User: The target is the phosphocarrier protein HPr from Planococcus: MAHKKFFITAEEGLHARPAAALVSEANRFESELSLEFKDTKVNMKSILGVMGLGIPTRSDITIHAEGPDEQEAIAGTSALLLEKGMIDADS
The starting design is an 87-residue minibinder: SAALKELKEMVADSTLAAKLIEKQYPVPSKKSKDLLKDFKDAIKEAKAEVKADEAGEDEVTAAEVKKMDKKLDKAVMKLVRQLMKEQ

This is the structural model for those sequences.
Amino acid sequence: MAHKKFFITAEEGLHARPAAALVSEANRFESELSLEFKDTKVNMKSILGVMGLGIPTRSDITIHAEGPDEQEAIAGTSALLLEKGMIDADS
Amino acid sequence: SAALKELKEMVADSTLAAKLIEKQYPVPSKKSKDLLKDFKDAIKEAKAEVKADEAGEDEVTAAEVKKMDKKLDKAVMKLVRQLMKEQ
């Protein structure tokens, strides 16, 4: 099992547009992927699950991955968050 | 331009959202079908603005991009909330 914490710095938070891209990236991997925000953990491959979280700016989130490509899944979703301006390069 | 690039990304991400929603969930009710159509119509509007700018007929501004972003987000979230009730 692998996991990584992120701090969302995007002004509008993790809203619908970047959420769709993140879900699409997550679906590239065989591993189970979960997105954790506060006390809620959702299937990261589910568009309704991720969009329904309503993650605001300045939020801590954790991505959990378990499976044969779990390290690649963490790396790919990390790169996507950076590409979409959801996190700062230093995070 | 930076505004045009951003609008193109919004179109791509919104199109992807529509595709994922349709792939992952039944859209069974008239209400959810209407909301999906509203979202798709908003995407068409954004696509038309991209095409008009690329043709030199109109110039996409940062203000128009922000307005379209809010419109697309509102439309997809209405659809998402309705589908969550139907699951």
Where do they meet?

Expert: All structures and binding outcomes here are computed, not measured. Binder helices 1 and 3 cover a hydrophobic patch formed by the target's V23, I47, L48 and M51. Helix 1 also reaches the target's positively charged R17 and K84.

User: How does the binder mutation pair L20W+V80M change affinity for the target?

Expert: It is predicted to lower it sharply. Binder L20 rests against target V23 and I47, and binder V80 against target L48 and M51. The variant cannot be placed reliably. Crowding is plausible, but neither mutation can be blamed alone.

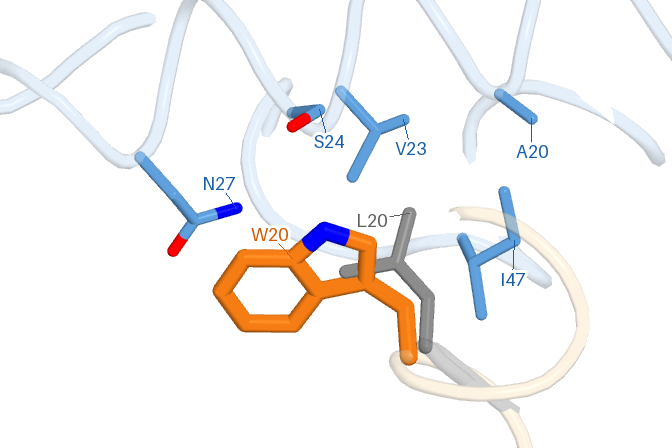
L20W is shown with the old side chain gray, the new one orange, and target A20, V23, S24, N27 and I47 blue. Dashes in these pictures mark polar contacts in a single prediction; the text follows the consensus of the predictions, so the two can differ.

User: Is the L20V variant worse at binding than the starting design?

Expert: Yes, it is predicted to be worse. The shorter valine on helix 1 keeps target I47 but loses V23, suggesting that this position needs more reach.

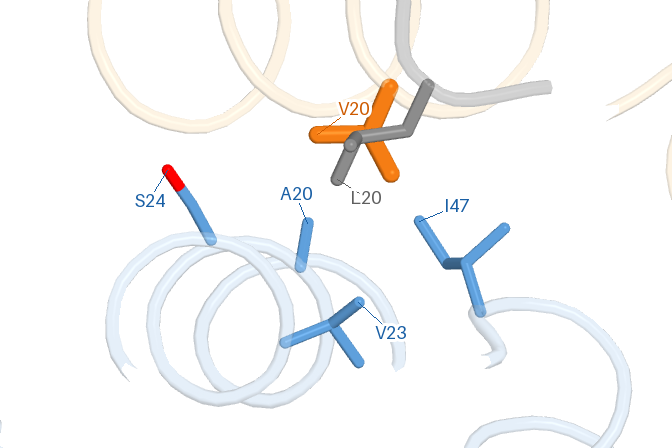
L20V is shown with target A20, V23, S24 and I47.

User: Does V80I+Q87M improve binding, or is it a liability?

Expert: Neither; it is predicted to be neutral. Isoleucine keeps valine's contacts with target L48 and M51, and the binder's last residue only grazes L48 either way. Binder Y25 loses its hydrogen bond to target S46 and its packing against I47. The starting design stays.

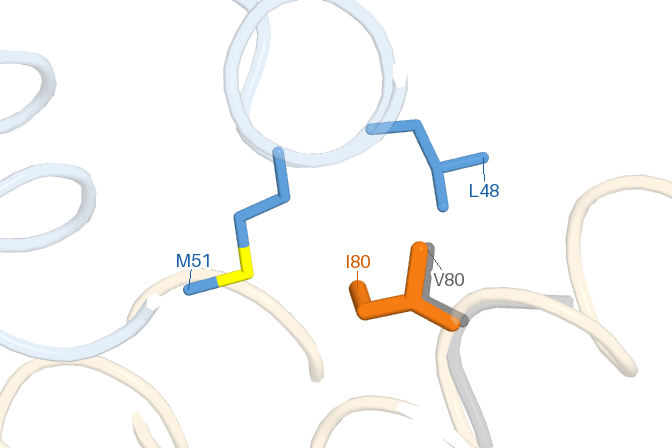
V80I is shown with target L48 and M51.

User: Assess whether Q24Y damages binding to the target.

Expert: It does; predicted binding suffers badly. Binder Q24, on helix 1, hydrogen-bonds to the backbone of target K45 and I47. With tyrosine, no dependable complex emerges, probably because the bulky ring cannot reproduce the amide's bonding geometry.

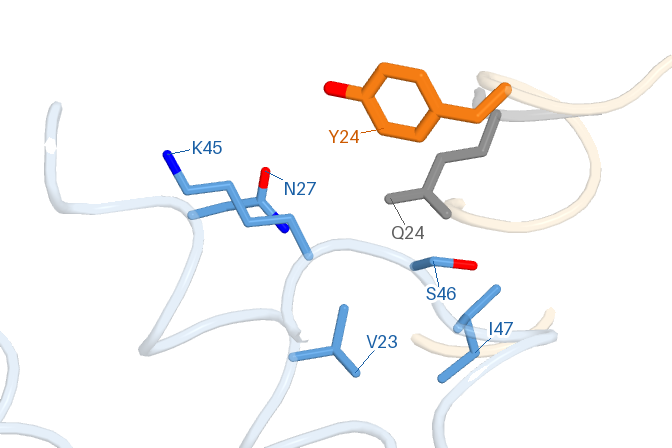
Q24Y is shown with target V23, N27, K45, S46 and I47.

User: Describe the binding consequence of L16M.

Expert: None, as modelled. Both side chains lie against target S24 from helix 1, so methionine seems to add nothing. Leucine stays.

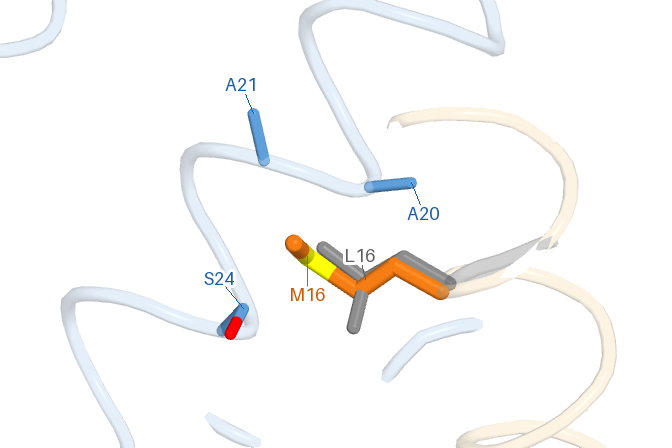
L16M is shown with target A20, A21 and S24.

User: How does D13I change affinity?

Expert: It is expected to lower it greatly. Binder D13, on helix 1, lies against target R17 and forms a salt bridge with target K84. Isoleucine gives no trustworthy bound arrangement, perhaps because a branched hydrocarbon suits these charged neighbours poorly.

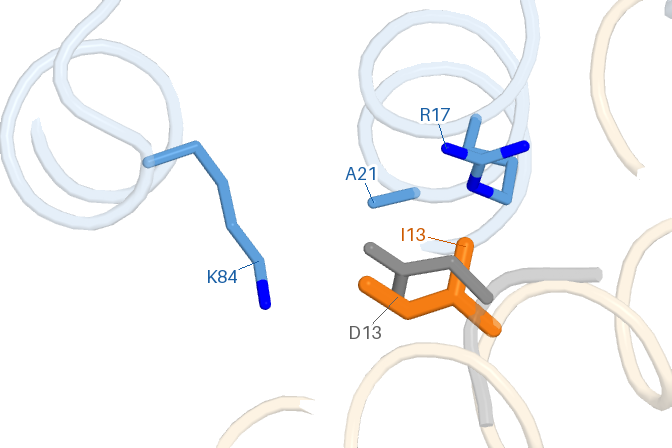
D13I is shown with target R17, A21 and K84.

User: Is D13Y worse at binding than the best design so far?

Expert: Yes, it is computed to be worse. Tyrosine touches target R17, A21 and K84, but the wider packing apparently cannot repay the lost salt bridge.

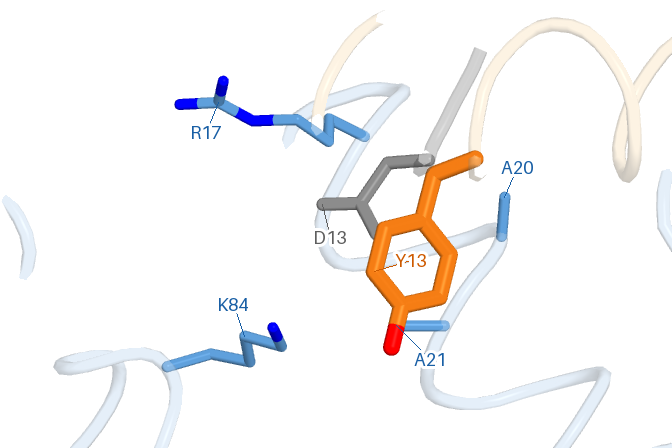
D13Y is shown with target R17, A20, A21 and K84.

User: Does S14F improve binding, or is it a liability?

Expert: It improves predicted binding greatly. Serine has no lasting target contact, whereas phenylalanine reaches from helix 1 to target R17, and aromatic faces pair well with arginine. Binder E6 also gains a salt bridge to R17, binder L20 adds target A20, and binder D69 no longer sits near the like-charged target E12. S14F is carried forward.

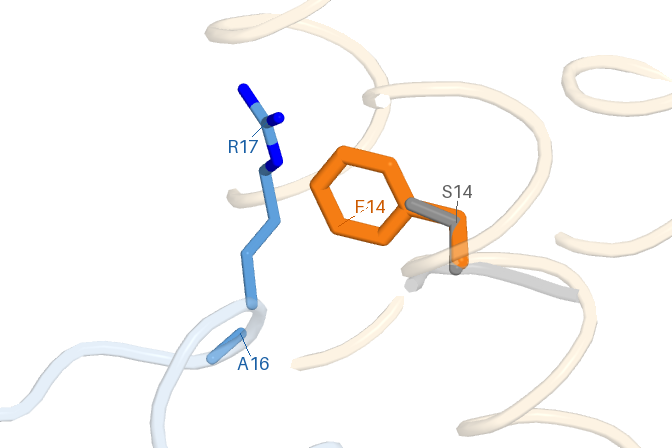
S14F is shown with target A16 and R17.

User: Is L20W+L83W worse than this new best design?

Expert: No, they're predicted to be comparable. Binder W20 keeps target V23 and I47, trades A20 for S24 and N27, and hydrogen-bonds to S24. On helix 3, W83 keeps target L48 and adds G49, while binder I21 also gains L48.

Losses may offset this: binder D13's salt bridge to target K84, binder L16's contact with target S24, and binder Y25's hydrogen bond to target S46. Tryptophan can thus fit at position 20 in this setting, but the pair is not kept.

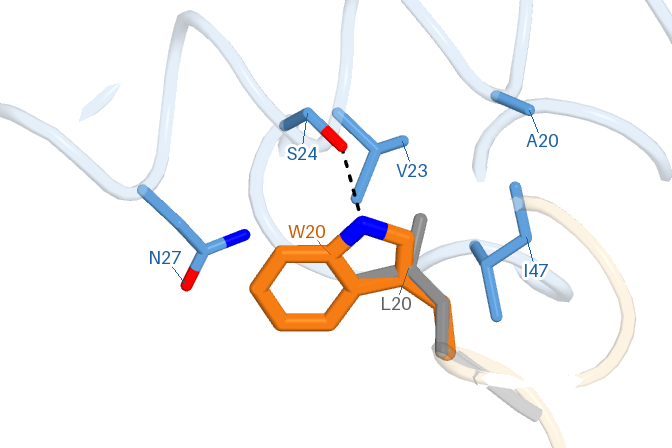
L20W is shown with target A20, V23, S24, N27 and I47.

User: Describe the binding consequence of E9Q.

Expert: None is predicted. This helix 1 glutamate only brushes target R17, and glutamine only brushes R17 and K84, so the charge seems too peripheral to matter. Glutamate stays.

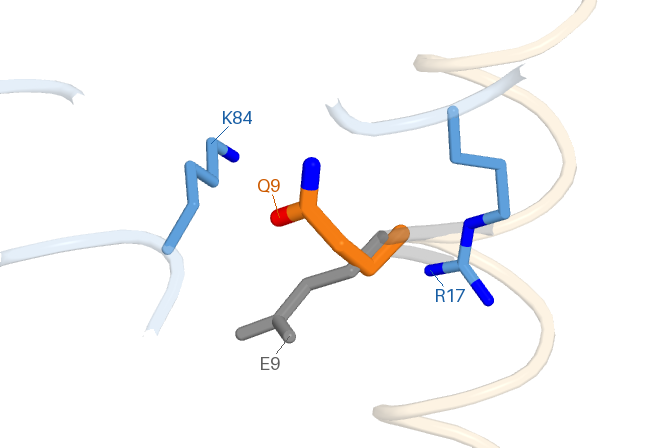
E9Q is shown with target R17 and K84.

User: How does I21F+D73E change affinity?

Expert: It is predicted to raise it. On helix 1, F21 keeps isoleucine's contact with target I47 and adds M51. On helix 3, D73 hardly reaches target H15 and A16, but the longer E73 lies against A16 and hydrogen-bonds to its backbone. Binder Y25 loses its contacts with target S46 and I47. This step cannot divide the credit, and both mutations join S14F in the best design so far.

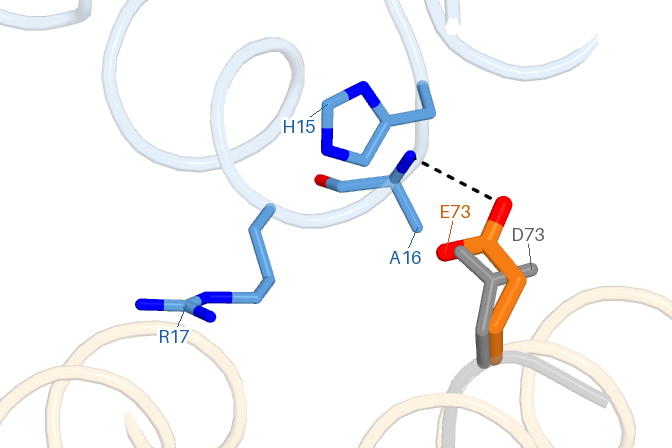
D73E is shown with target H15, A16 and R17.

User: Is M84L worse at binding than that design?

Expert: No, they're modelled as comparable. Binder M84, on helix 3, touches target L48 and G52. Leucine keeps only L48, so the glycine contact appears dispensable. Methionine stays.

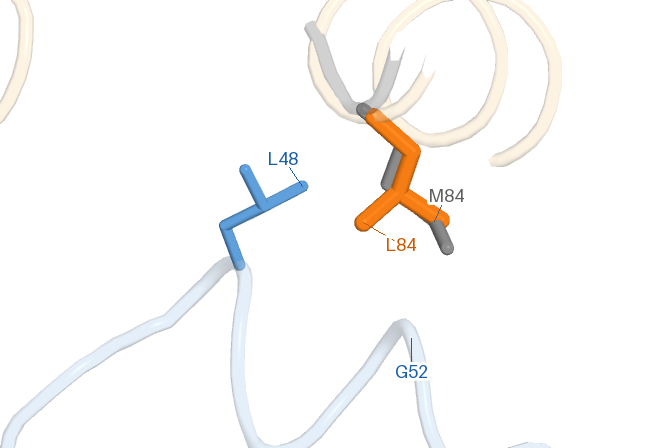
M84L is shown with target L48 and G52.

User: Does V76I improve binding, or is it a liability?

Expert: Neither; the prediction is neutral. Both residues meet target M51 from helix 3, and the extra carbon finds no new partner. Valine is retained.

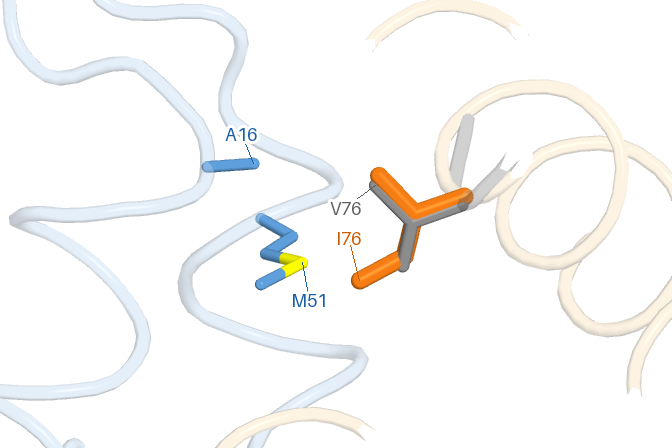
V76I is shown with target A16 and M51.

User: Assess whether D13N+L16F damages binding.

Expert: It does; predicted binding suffers. Binder D13 now forms salt bridges with both target R17 and K84, which asparagine only skims. Binder F16 keeps target S24 and adds V23, while binder L20 loses V23.

Elsewhere, binder E6 gains a backbone hydrogen bond with target R17, and binder F14 and A17 meet target A16 and I47, respectively. Losing the charge would fit the earlier steps at position 13 as a cause, but L16F may contribute.

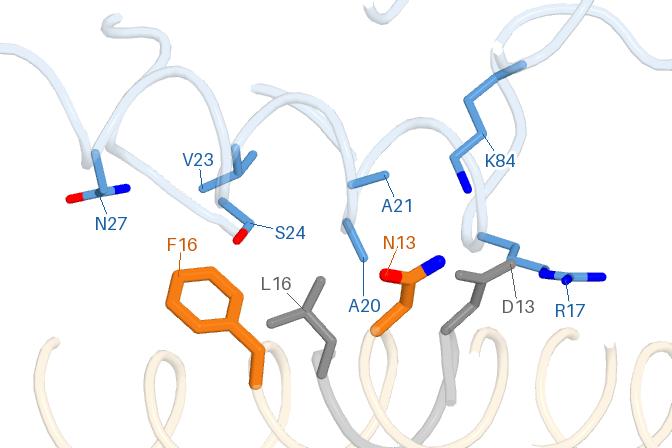
D13N+L16F is shown with target R17, A20, A21, V23, S24, N27 and K84.

User: Describe the binding consequence of M77L.

Expert: None is expected. Binder M77, on helix 3, scarcely reaches target M51, and leucine has no consistent contact, so there seems little to lose. Methionine remains.

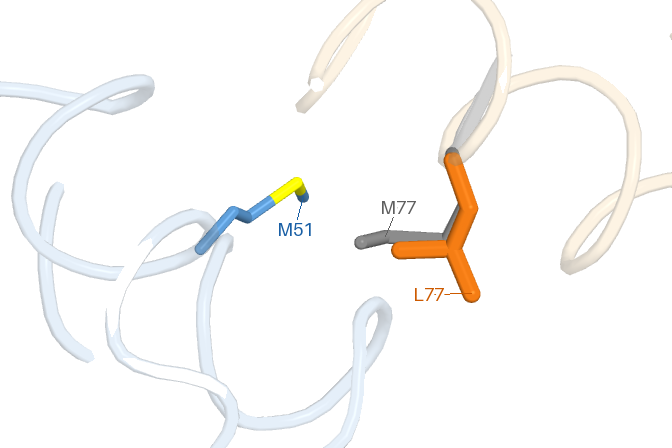
M77L is shown with target M51.

User: How does D69W+E73Y change affinity?

Expert: It is predicted to lower it steeply. In the best design so far, binder D69 forms a salt bridge with target R17, whereas tryptophan merely grazes target E12 and R17. Binder Y73 still touches target A16 but loses the backbone hydrogen bond. Removing both polar links from helix 3 probably explains the drop, though their shares are unclear.

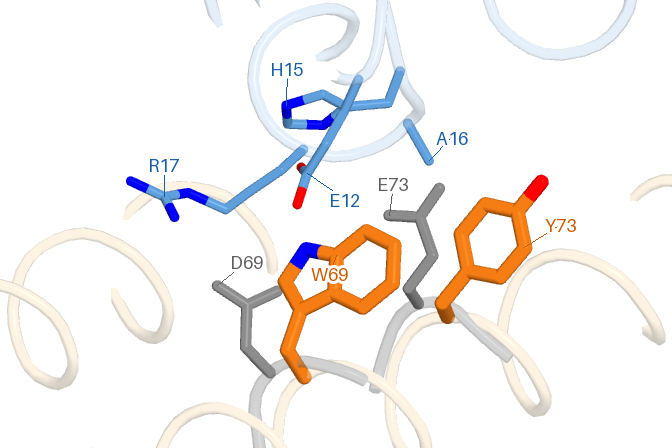
D69W+E73Y is shown with target E12, H15, A16 and R17.

User: Is E73L alone worse than the best design so far?

Expert: Yes, it is modelled as worse. Leucine makes little contact with target A16, and its side chain cannot hydrogen-bond to that backbone. This suggests that glutamate's polar tip matters as well as its reach.

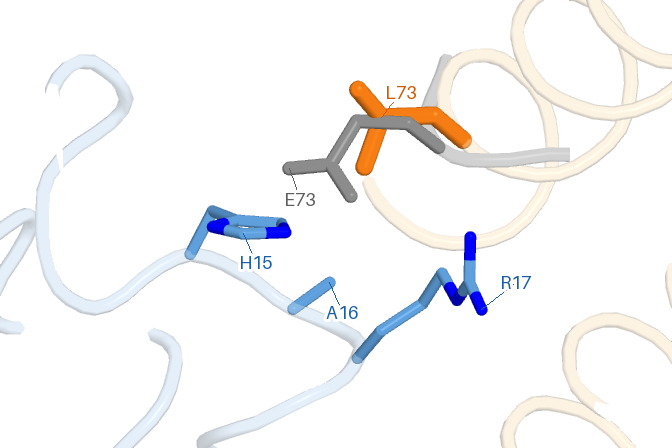
E73L is shown with target H15, A16 and R17.

User: Does D13K improve binding, or is it a liability?

Expert: It's predicted to be a severe liability. Lysine lies against target R17 and A21, but loses both of aspartate's salt bridges and puts a positive charge near target K84. Repulsion likely replaces attraction.

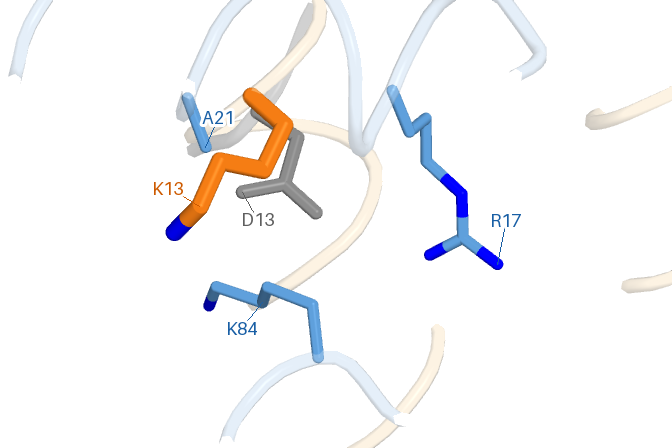
D13K is shown with target R17, A21 and K84.

User: Which design is best overall?

Expert: It is S14F+I21F+D73E, which has a confidently modelled interface and is predicted to bind far better than the start. Its sequence is: SAALKELKEMVADFTLAAKLFEKQYPVPSKKSKDLLKDFKDAIKEAKAEVKADEAGEDEVTAAEVKKMDKKLEKAVMKLVRQLMKEQ

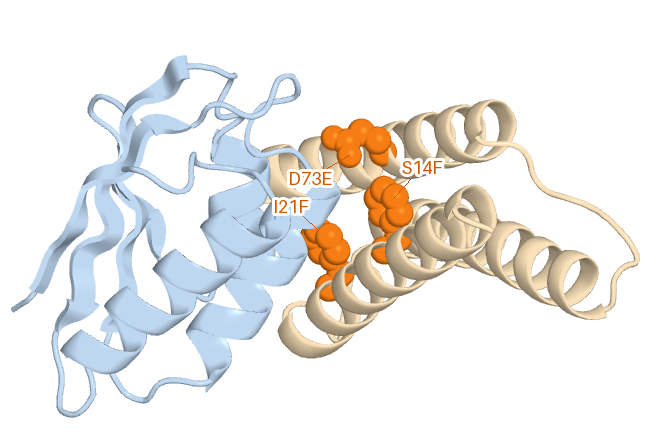
The final complex shows the target pale blue and the binder pale orange, with the S14F, I21F and D73E side chains as orange spheres.

User: What does this target want from a binder?

Expert: The predictions favor surrounding target R17 with an aromatic ring at binder position 14 and acidic residues at 6, 13 and 69, with D13 also pairing with target K84. They favor side chains that hydrogen-bond to the target backbone too: binder Q24 to K45 and I47, and binder E73 to A16.

Over the target's hydrophobic patch, they favor nonpolar packing from binder L20, F21, V76, V80, L83 and M84, although F21 is only assessed together with E73. Conservative swaps at binder positions 9, 16, 76, 77 and 84 change little.

They argue against shortening binder L20 to valine, putting tyrosine at 24, giving up the glutamate at 73, or making position 13 neutral or positive.